# Shaping a minibinder against a DUF1273 domain-containing protein

The surface this binder covers is a mix of loops and helices, where aromatic rings lie among arginines, lysines and glycines. It belongs to a DUF1273 domain-containing protein from Eubacteriales. The binder has 83 residues and meets it with two helices and a loop. Every structure and outcome described here is a computer prediction rather than a measurement.

Target sequence: MIQYTCCFSGHRSIEEIHLKSLKDNLQNEIISLIQQKMQYFICGGALGFDTLAAQTVIALKKLYSHIHLTLMLPCRDQDKYWKKCDQQVYQAILDQADKIRYISEYYYRGCMHKRNKLLVDSSCYCVCYLTKEKGGTAFTVNYARKKGLNIINLADRLT

Starting binder: MTLREEFEETSAVLDKIAAEKLPIIDALWDAMQALHRAYTPGDEEISRAYFSVKDAYQDVESAYYAYQLSQERSRERVERAEQ

A model of the two together, with the target as the first chain:
Amino acid sequence: MIQYTCCFSGHRSIEEIHLKSLKDNLQNEIISLIQQKMQYFICGGALGFDTLAAQTVIALKKLYSHIHLTLMLPCRDQDKYWKKCDQQVYQAILDQADKIRYISEYYYRGCMHKRNKLLVDSSCYCVCYLTKEKGGTAFTVNYARKKGLNIINLADRLT
Amino acid sequence: MTLREEFEETSAVLDKIAAEKLPIIDALWDAMQALHRAYTPGDEEISRAYFSVKDAYQDVESAYYAYQLSQERSRERVERAEQ
């Protein structure tokens, strides 16, 4: 299971000038991983890179019907304070995911950290969008490195 | 000085520095709860403030956990060297 599982980690903000290149690179990388026998893709469901990754996997399921999207959510109401349009996108992702796991019923101190460690501990690949060596994404990617995951940082491929 | 002694002396100083983050994490968490209580659907000002505080909370919290991860690795290295 772990040897066929890829997780995603990235920032909530993506520079608009890089968005098209990031989308293209992400799609190409997921296809490459599918060709390397990755079957399970797991995502935190947050805004920004997580949303882009989930949408990309969902779209690719039309071409690769065997791949699986799991959302690992910190709590049931992660989107409570999001803009309405973002909540609608989030609900569409939830409706199309193959499995949803909640770390907790309610948001509590530390649940995001626990969710991020679980993403890494379940995976052999981490596809990320890391532009700053601070914050939750930086921790998650550094944890993945120390656990020996294969790291693919799409920030290194922006044009 | 042995590896264990060096690790313990360094850790005593660094643990105190890292522990200074704990009251900051608590204060940021409390601010998020206050913003949560003030929020009504559609209040974009409170929503924006909530996410700004949440970002700060996550930055400090992740720095604290990154320190703990580094110390776990260093402790394991010292323990292996003493076998």

Each design makes substitutions in the baseline, the best binder so far, which at first is the starting sequence.

## Ile25Leu + Lys54Trp + Asp55Tyr

Problem: Binder Ile25, in helix 1, grazes target Arg109. In helix 2, Lys54 grazes target Tyr107 and Asp55 forms a salt bridge with target Arg12. What do leucine, tryptophan and tyrosine do in their places?

Solution: Predicted binding is essentially unchanged, and the baseline stays. Trp54 packs against target Arg12 and Met112 and hydrogen-bonds to Tyr107, Tyr55 rests on target Arg12, and Leu25 remains peripheral. The new contacts may offset the lost salt bridge.

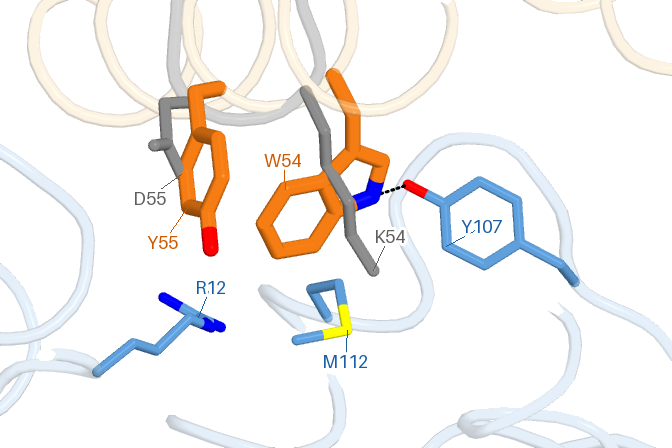
Lys54Trp + Asp55Tyr near target Arg12, Tyr107 and Met112, with old side chains gray, new ones orange and target residues blue. In every panel, a dashed line is a polar contact in that particular model; the text follows the consensus of the predictions, so the two can differ.

## Tyr50Val + Lys54Tyr + Glu61Gln

Problem: In helix 2, binder Tyr50 lies against target Tyr81, Lys54 brushes target Tyr107, and Glu61 skims target Arg109, Gly110 and His113. How do valine, tyrosine and glutamine compare?

Solution: The design ranks far worse and is dropped. It has no reliable predicted placement on the target, and the loss cannot be assigned to any one substitution.

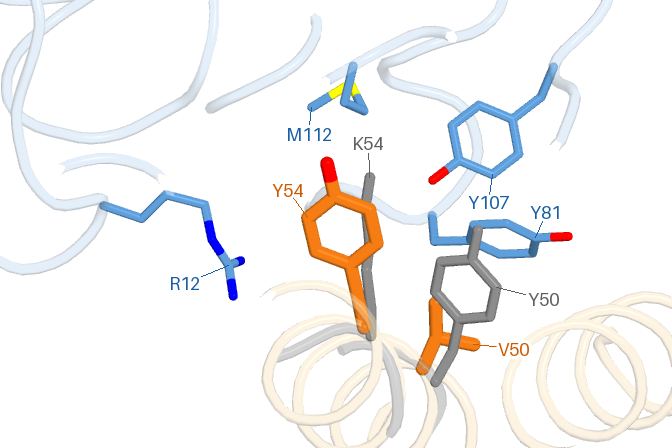
Lys54Tyr + Tyr50Val with target Arg12, Tyr81, Tyr107 and Met112.

## Tyr39Arg

Problem: Tyr39, in the binder's loop, rests against target Tyr81. What happens with arginine here?

Solution: Predicted binding is much weaker, so tyrosine stays. The complex is no longer modelled with confidence. A flexible, charged chain is probably a poor replacement for a ring beside target Tyr81.

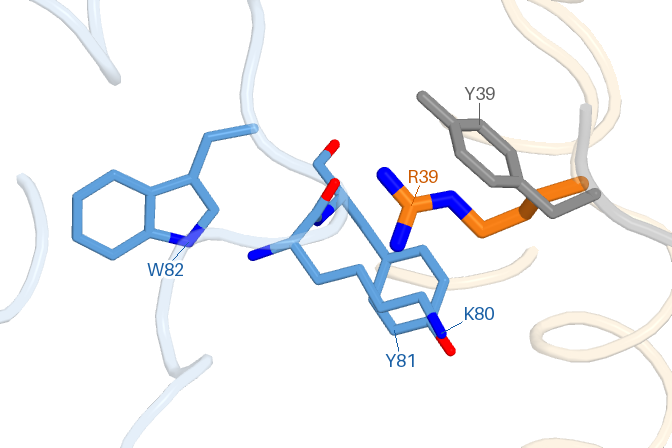
Tyr39Arg, overlaid on the baseline's pose, with target Lys80, Tyr81 and Trp82.

## Asp59Leu

Problem: Binder Asp59, in helix 2, only brushes target Gly135. How does a nonpolar leucine fare?

Solution: It ranks worse and is not kept. The binder's placement becomes uncertain, and aspartate's faint contact does not explain why.

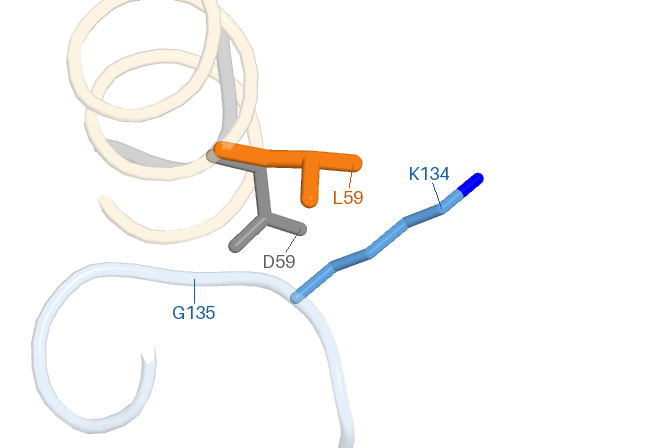
Asp59Leu beside target Lys134 and Gly135.

## Glu61Ala

Problem: Binder Glu61 lightly touches target Arg109, Gly110 and His113. What follows from trimming it to alanine?

Solution: Predicted binding is sharply reduced, and glutamate stays. No dependable pose emerges. A long acidic side chain may suit the nearby arginine and backbone groups more than its light contact suggests.

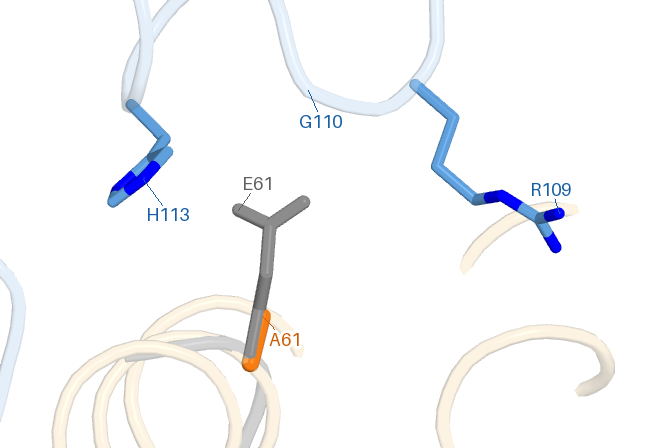
Glu61Ala, overlaid on the baseline's pose, with target Arg109, Gly110 and His113.

## Ser70Tyr

Problem: Binder Ser70, in helix 2, has no consistent contact with the target. What does a large tyrosine ring do here?

Solution: The design ranks worse and is set aside. Its bound arrangement is uncertain, so contacts offer no explanation.

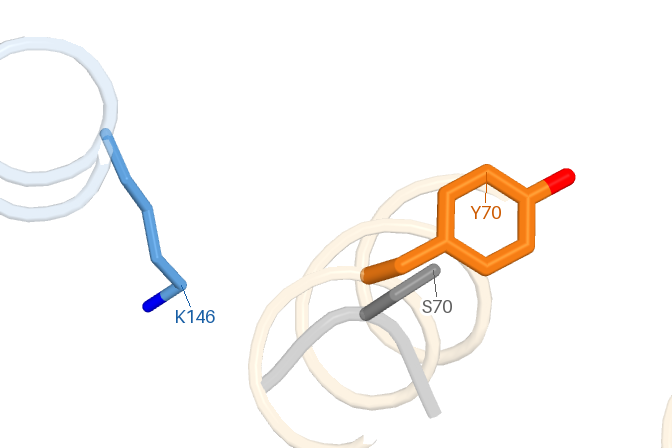
Ser70Tyr near target Lys146.

## Arg73Trp

Problem: Late in helix 2, binder Arg73 lies against target Lys146. How does tryptophan compare?

Solution: Predicted binding is stronger, and this becomes the baseline. Trp73 packs against the same lysine. Removing a positive charge beside another positive charge may be what helps, so the gain need not come from the ring.

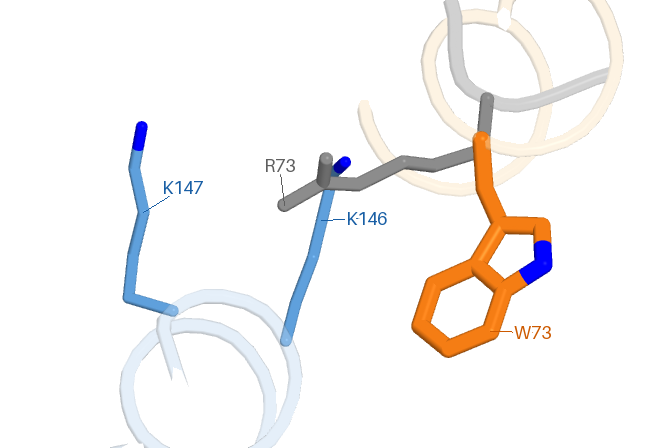
Arg73Trp with target Lys146 and Lys147.

## Ser62Phe + Tyr65Phe + Leu69Asn

Problem: Along helix 2, binder Ser62 hydrogen-bonds to the backbone of target Gly135 and Gly136. Tyr65 contacts target His113 and Phe139, and Leu69 contacts target Phe139, Tyr143 and Lys146. What do two phenylalanines and an asparagine change?

Solution: The ranking is about level, so the baseline stands. Phe62 spreads over target Met112, His113, Gly135, Gly136 and Phe139. Phe65 keeps tyrosine's partners and adds target Gly110, while Asn69 retains only target Phe139. Packing gained at 62 may cancel packing lost at 69.

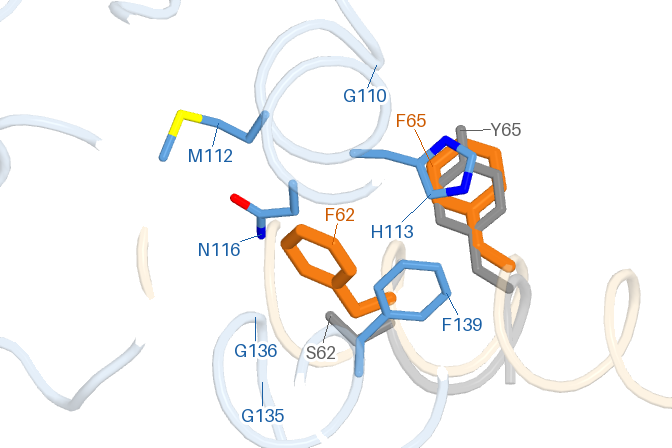
Ser62Phe + Tyr65Phe with target residues including Met112, His113, Gly135 and Phe139.

## Tyr65Ile

Problem: The ring of binder Tyr65 sits against target His113 and Phe139. What happens with a branched isoleucine?

Solution: Predicted binding is reduced, and tyrosine remains. Ile65 touches the same residues, but binder Ser62 loses its hydrogen bond to target Gly136. A flat ring probably fits these aromatic partners better.

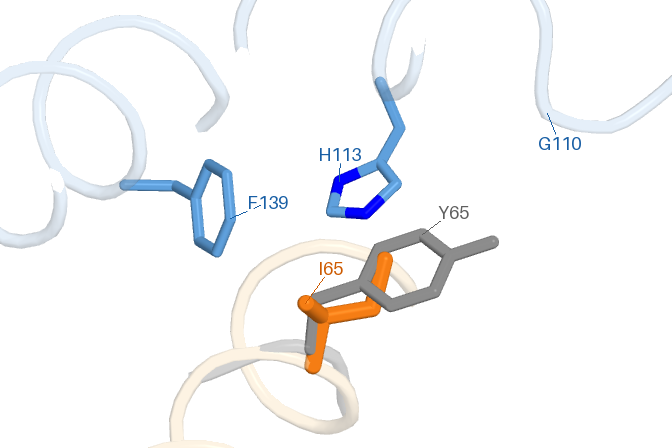
Tyr65Ile with target Gly110, His113 and Phe139.

## Trp29Gln

Problem: Binder Trp29, in helix 1, covers target Tyr107, Tyr108 and Arg109. How does glutamine fare?

Solution: It ranks worse, so tryptophan stays. Gln29 only grazes target Tyr107 and Arg109, and contacts shift elsewhere too. The smaller polar group seemingly cannot replace a broad ring against this loop.

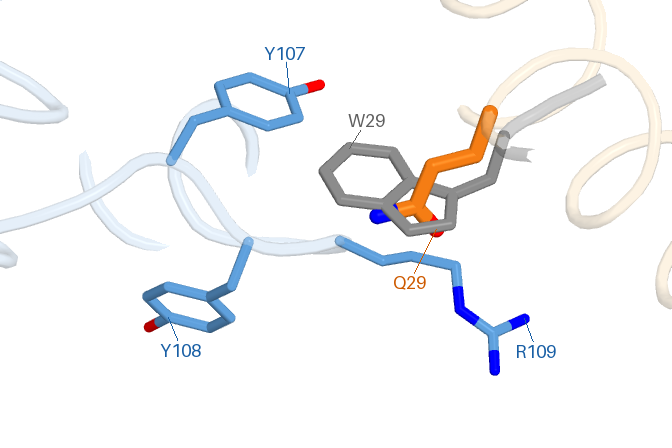
Trp29Gln with target Tyr107, Tyr108 and Arg109.

## Ser62Leu

Problem: Binder Ser62 rests on target Gly135 and hydrogen-bonds to the backbone there and at Gly136. What does leucine do?

Solution: Predicted binding is far weaker, and the design is discarded. The binder cannot be placed with confidence. Leucine gives up the hydroxyl, and its branched shape may fit the glycine surface too poorly to compensate.

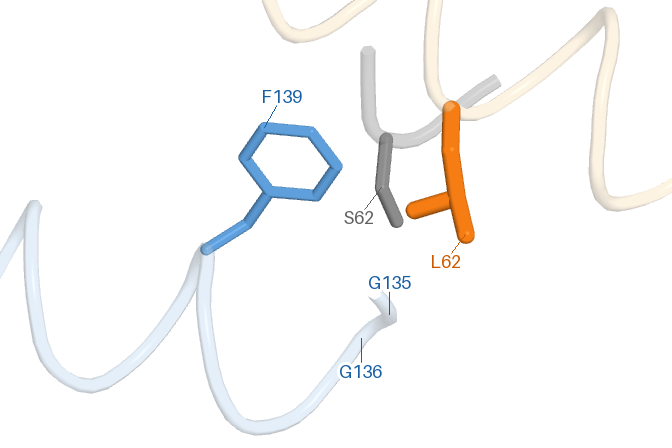
Ser62Leu with target Gly135, Gly136 and Phe139.

## Tyr65Phe

Problem: Binder Tyr65 meets target His113 and Phe139. What if only its hydroxyl is removed?

Solution: Predicted binding is about the same, and the baseline holds. Phe65 keeps both partners. Together with the isoleucine result, this suggests that the ring matters and the hydroxyl is dispensable.

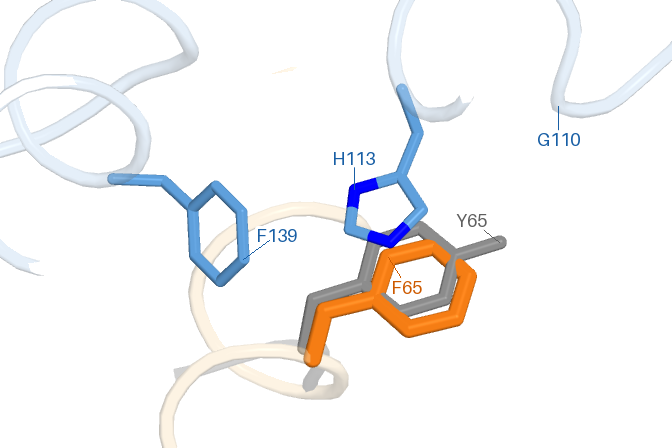
Tyr65Phe with target Gly110, His113 and Phe139.

## Phe51Leu

Problem: In the baseline, Phe51 of helix 2 leans on target Tyr81. How does the smaller leucine compare?

Solution: The design ranks better and becomes the baseline. Leu51 reaches both target Tyr81 and Trp82, although binder His36 loses some packing and binder Ser47 trades a hydrogen bond for packing. Leucine may settle between the target's rings more easily than rigid phenylalanine.

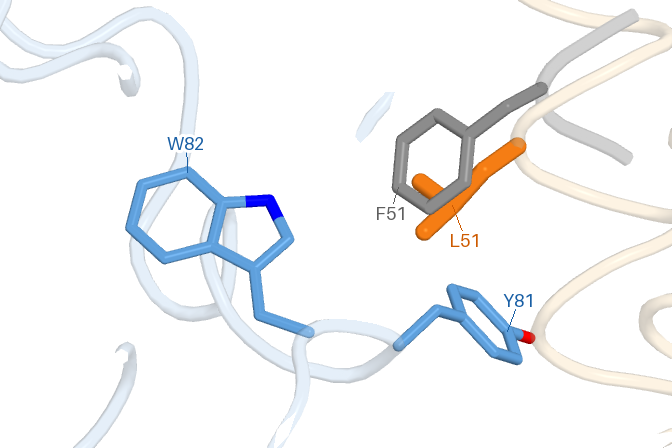
Phe51Leu with target Tyr81 and Trp82.

## Tyr50Trp

Problem: Binder Tyr50 contacts target Tyr81. What does a larger ring change?

Solution: Predicted binding is effectively unchanged, so tyrosine stays. Trp50 spans target Tyr81 and Tyr107, but binder Lys54 now sits near target Arg12. Repulsion between those positive charges could offset the added contact.

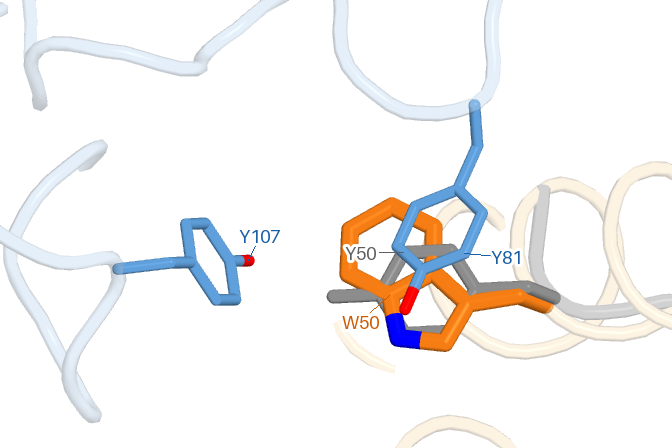
Tyr50Trp with target Tyr81 and Tyr107.

## Ser62Phe

Problem: Binder Ser62 now touches target Gly135 and hydrogen-bonds to the backbone of Gly136. What does phenylalanine do as a lone substitution?

Solution: Predicted binding is improved, and Phe62 is carried forward. It covers target Met112, His113, Gly135, Gly136 and Phe139. Glycines leave their backbone exposed, and a flat ring can plausibly lie across it where leucine cannot, repaying the lost hydrogen bond.

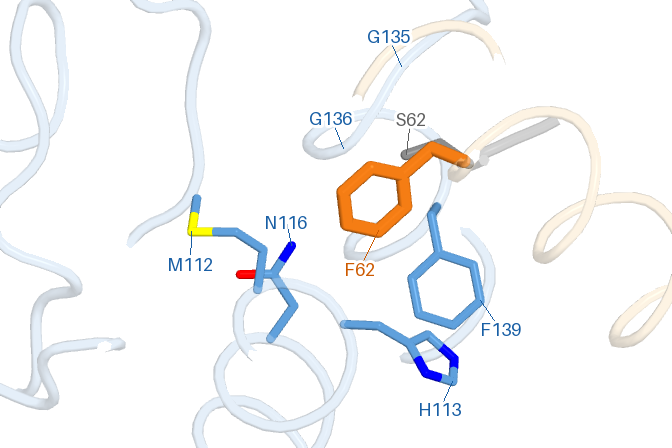
Ser62Phe with target Met112, His113, Asn116, Gly135, Gly136 and Phe139.

## Asp55Ser

Problem: Binder Asp55 forms a salt bridge with target Arg12. What happens with a neutral serine?

Solution: The design ranks about the same, and aspartate is retained. Ser55 makes no lasting target contact. The bridge apparently adds little, perhaps because water competes for both charges.

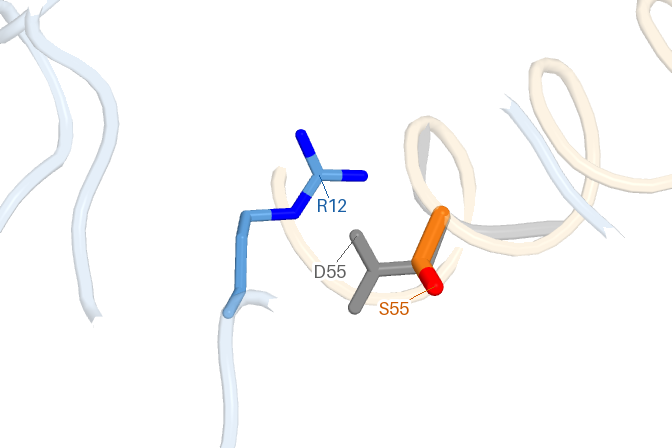
Asp55Ser near target Arg12.

## Tyr67Ile + Trp73Ser + Ser74Gly

Problem: In helix 2, binder Trp73 lies against target Lys146, while Tyr67 and Ser74 have no regular target partners. How do isoleucine at 67, serine at 73 and glycine at 74 fare?

Solution: Predicted binding is stronger, and all three join the baseline. Ser73 merely brushes target Lys146, and the other two still lack stable target contacts. The contacts do not explain the gain, and no single substitution can be credited. Position 73 does remain uncharged.

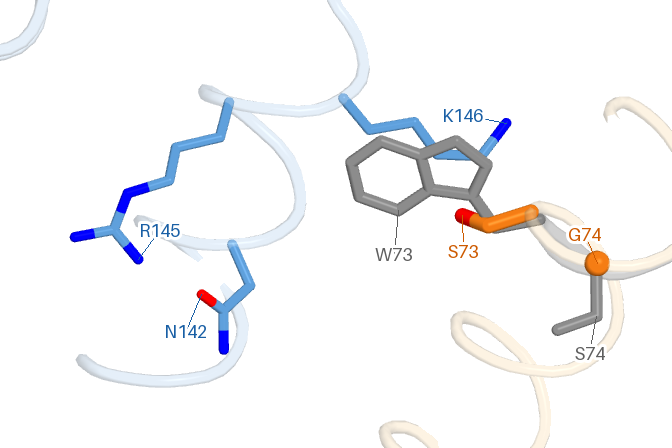
Trp73Ser + Ser74Gly with target Asn142, Arg145 and Lys146.

## Ile25Leu

Problem: Binder Ile25 just reaches target Arg109. What does its isomer leucine do alone?

Solution: The ranking hardly moves, and isoleucine stays. Leu25 touches the arginine just as lightly, though binder Tyr57 gains a hydrogen bond to it. This position seems too peripheral for the difference in shape to matter.

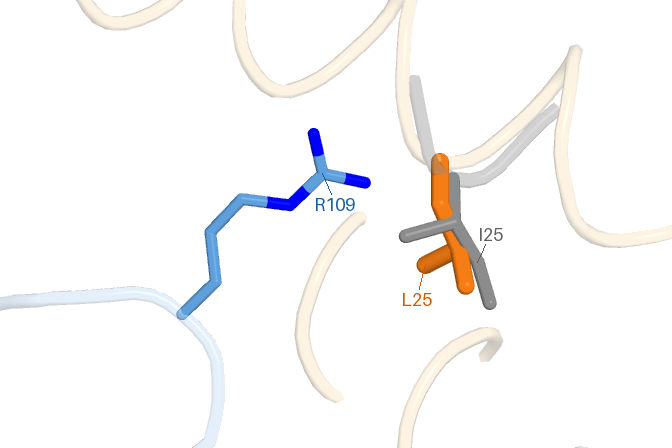
Ile25Leu beside target Arg109.

## What this target wants from a binder

The best design is the starting binder with Phe51Leu + Ser62Phe + Tyr67Ile + Arg73Ser + Ser74Gly. It ranks far better than the start, and its interface is predicted with confidence.

Final binder: MTLREEFEETSAVLDKIAAEKLPIIDALWDAMQALHRAYTPGDEEISRAYLSVKDAYQDVEFAYYAIQLSQESGRERVERAEQ

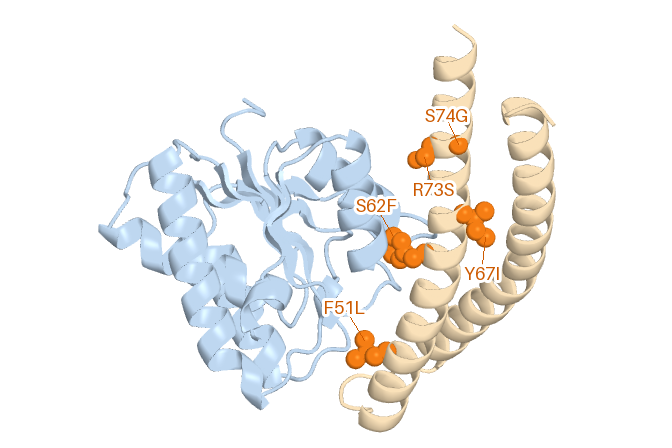
The final complex, with the target pale blue, the binder pale orange and side chains that differ from the start as orange spheres.

The predictions favor aromatic rings at several binder positions: tryptophan at 29 against target Tyr107 to Arg109, tyrosine at 39 beside target Tyr81, phenylalanine at 62 over target Gly135 and Gly136, and tyrosine or phenylalanine at 65 against target His113 and Phe139. Position 50 accepts tyrosine or tryptophan, whereas 51 does better with leucine than phenylalanine. Binder Leu69 packs along the target helix bearing Phe139 and Tyr143, though it is never tested alone.

Among the binder's charges, the predictions favor keeping Asp59 and especially Glu61, which hydrogen-bonds to the backbone of target Gly110 in the final model. The salt bridge from Asp55 appears optional, and the one from Asp26 to target Arg109 is untested. An uncharged residue seems preferable at 73, beside target Lys146.

The computed results argue most strongly against arginine at 39, alanine at 61 and leucine at 62, and also against glutamine at 29, leucine at 59, isoleucine at 65 and tyrosine at 70. They favor a side chain whose shape suits its own patch of the target over one that simply adds bulk or nonpolar surface.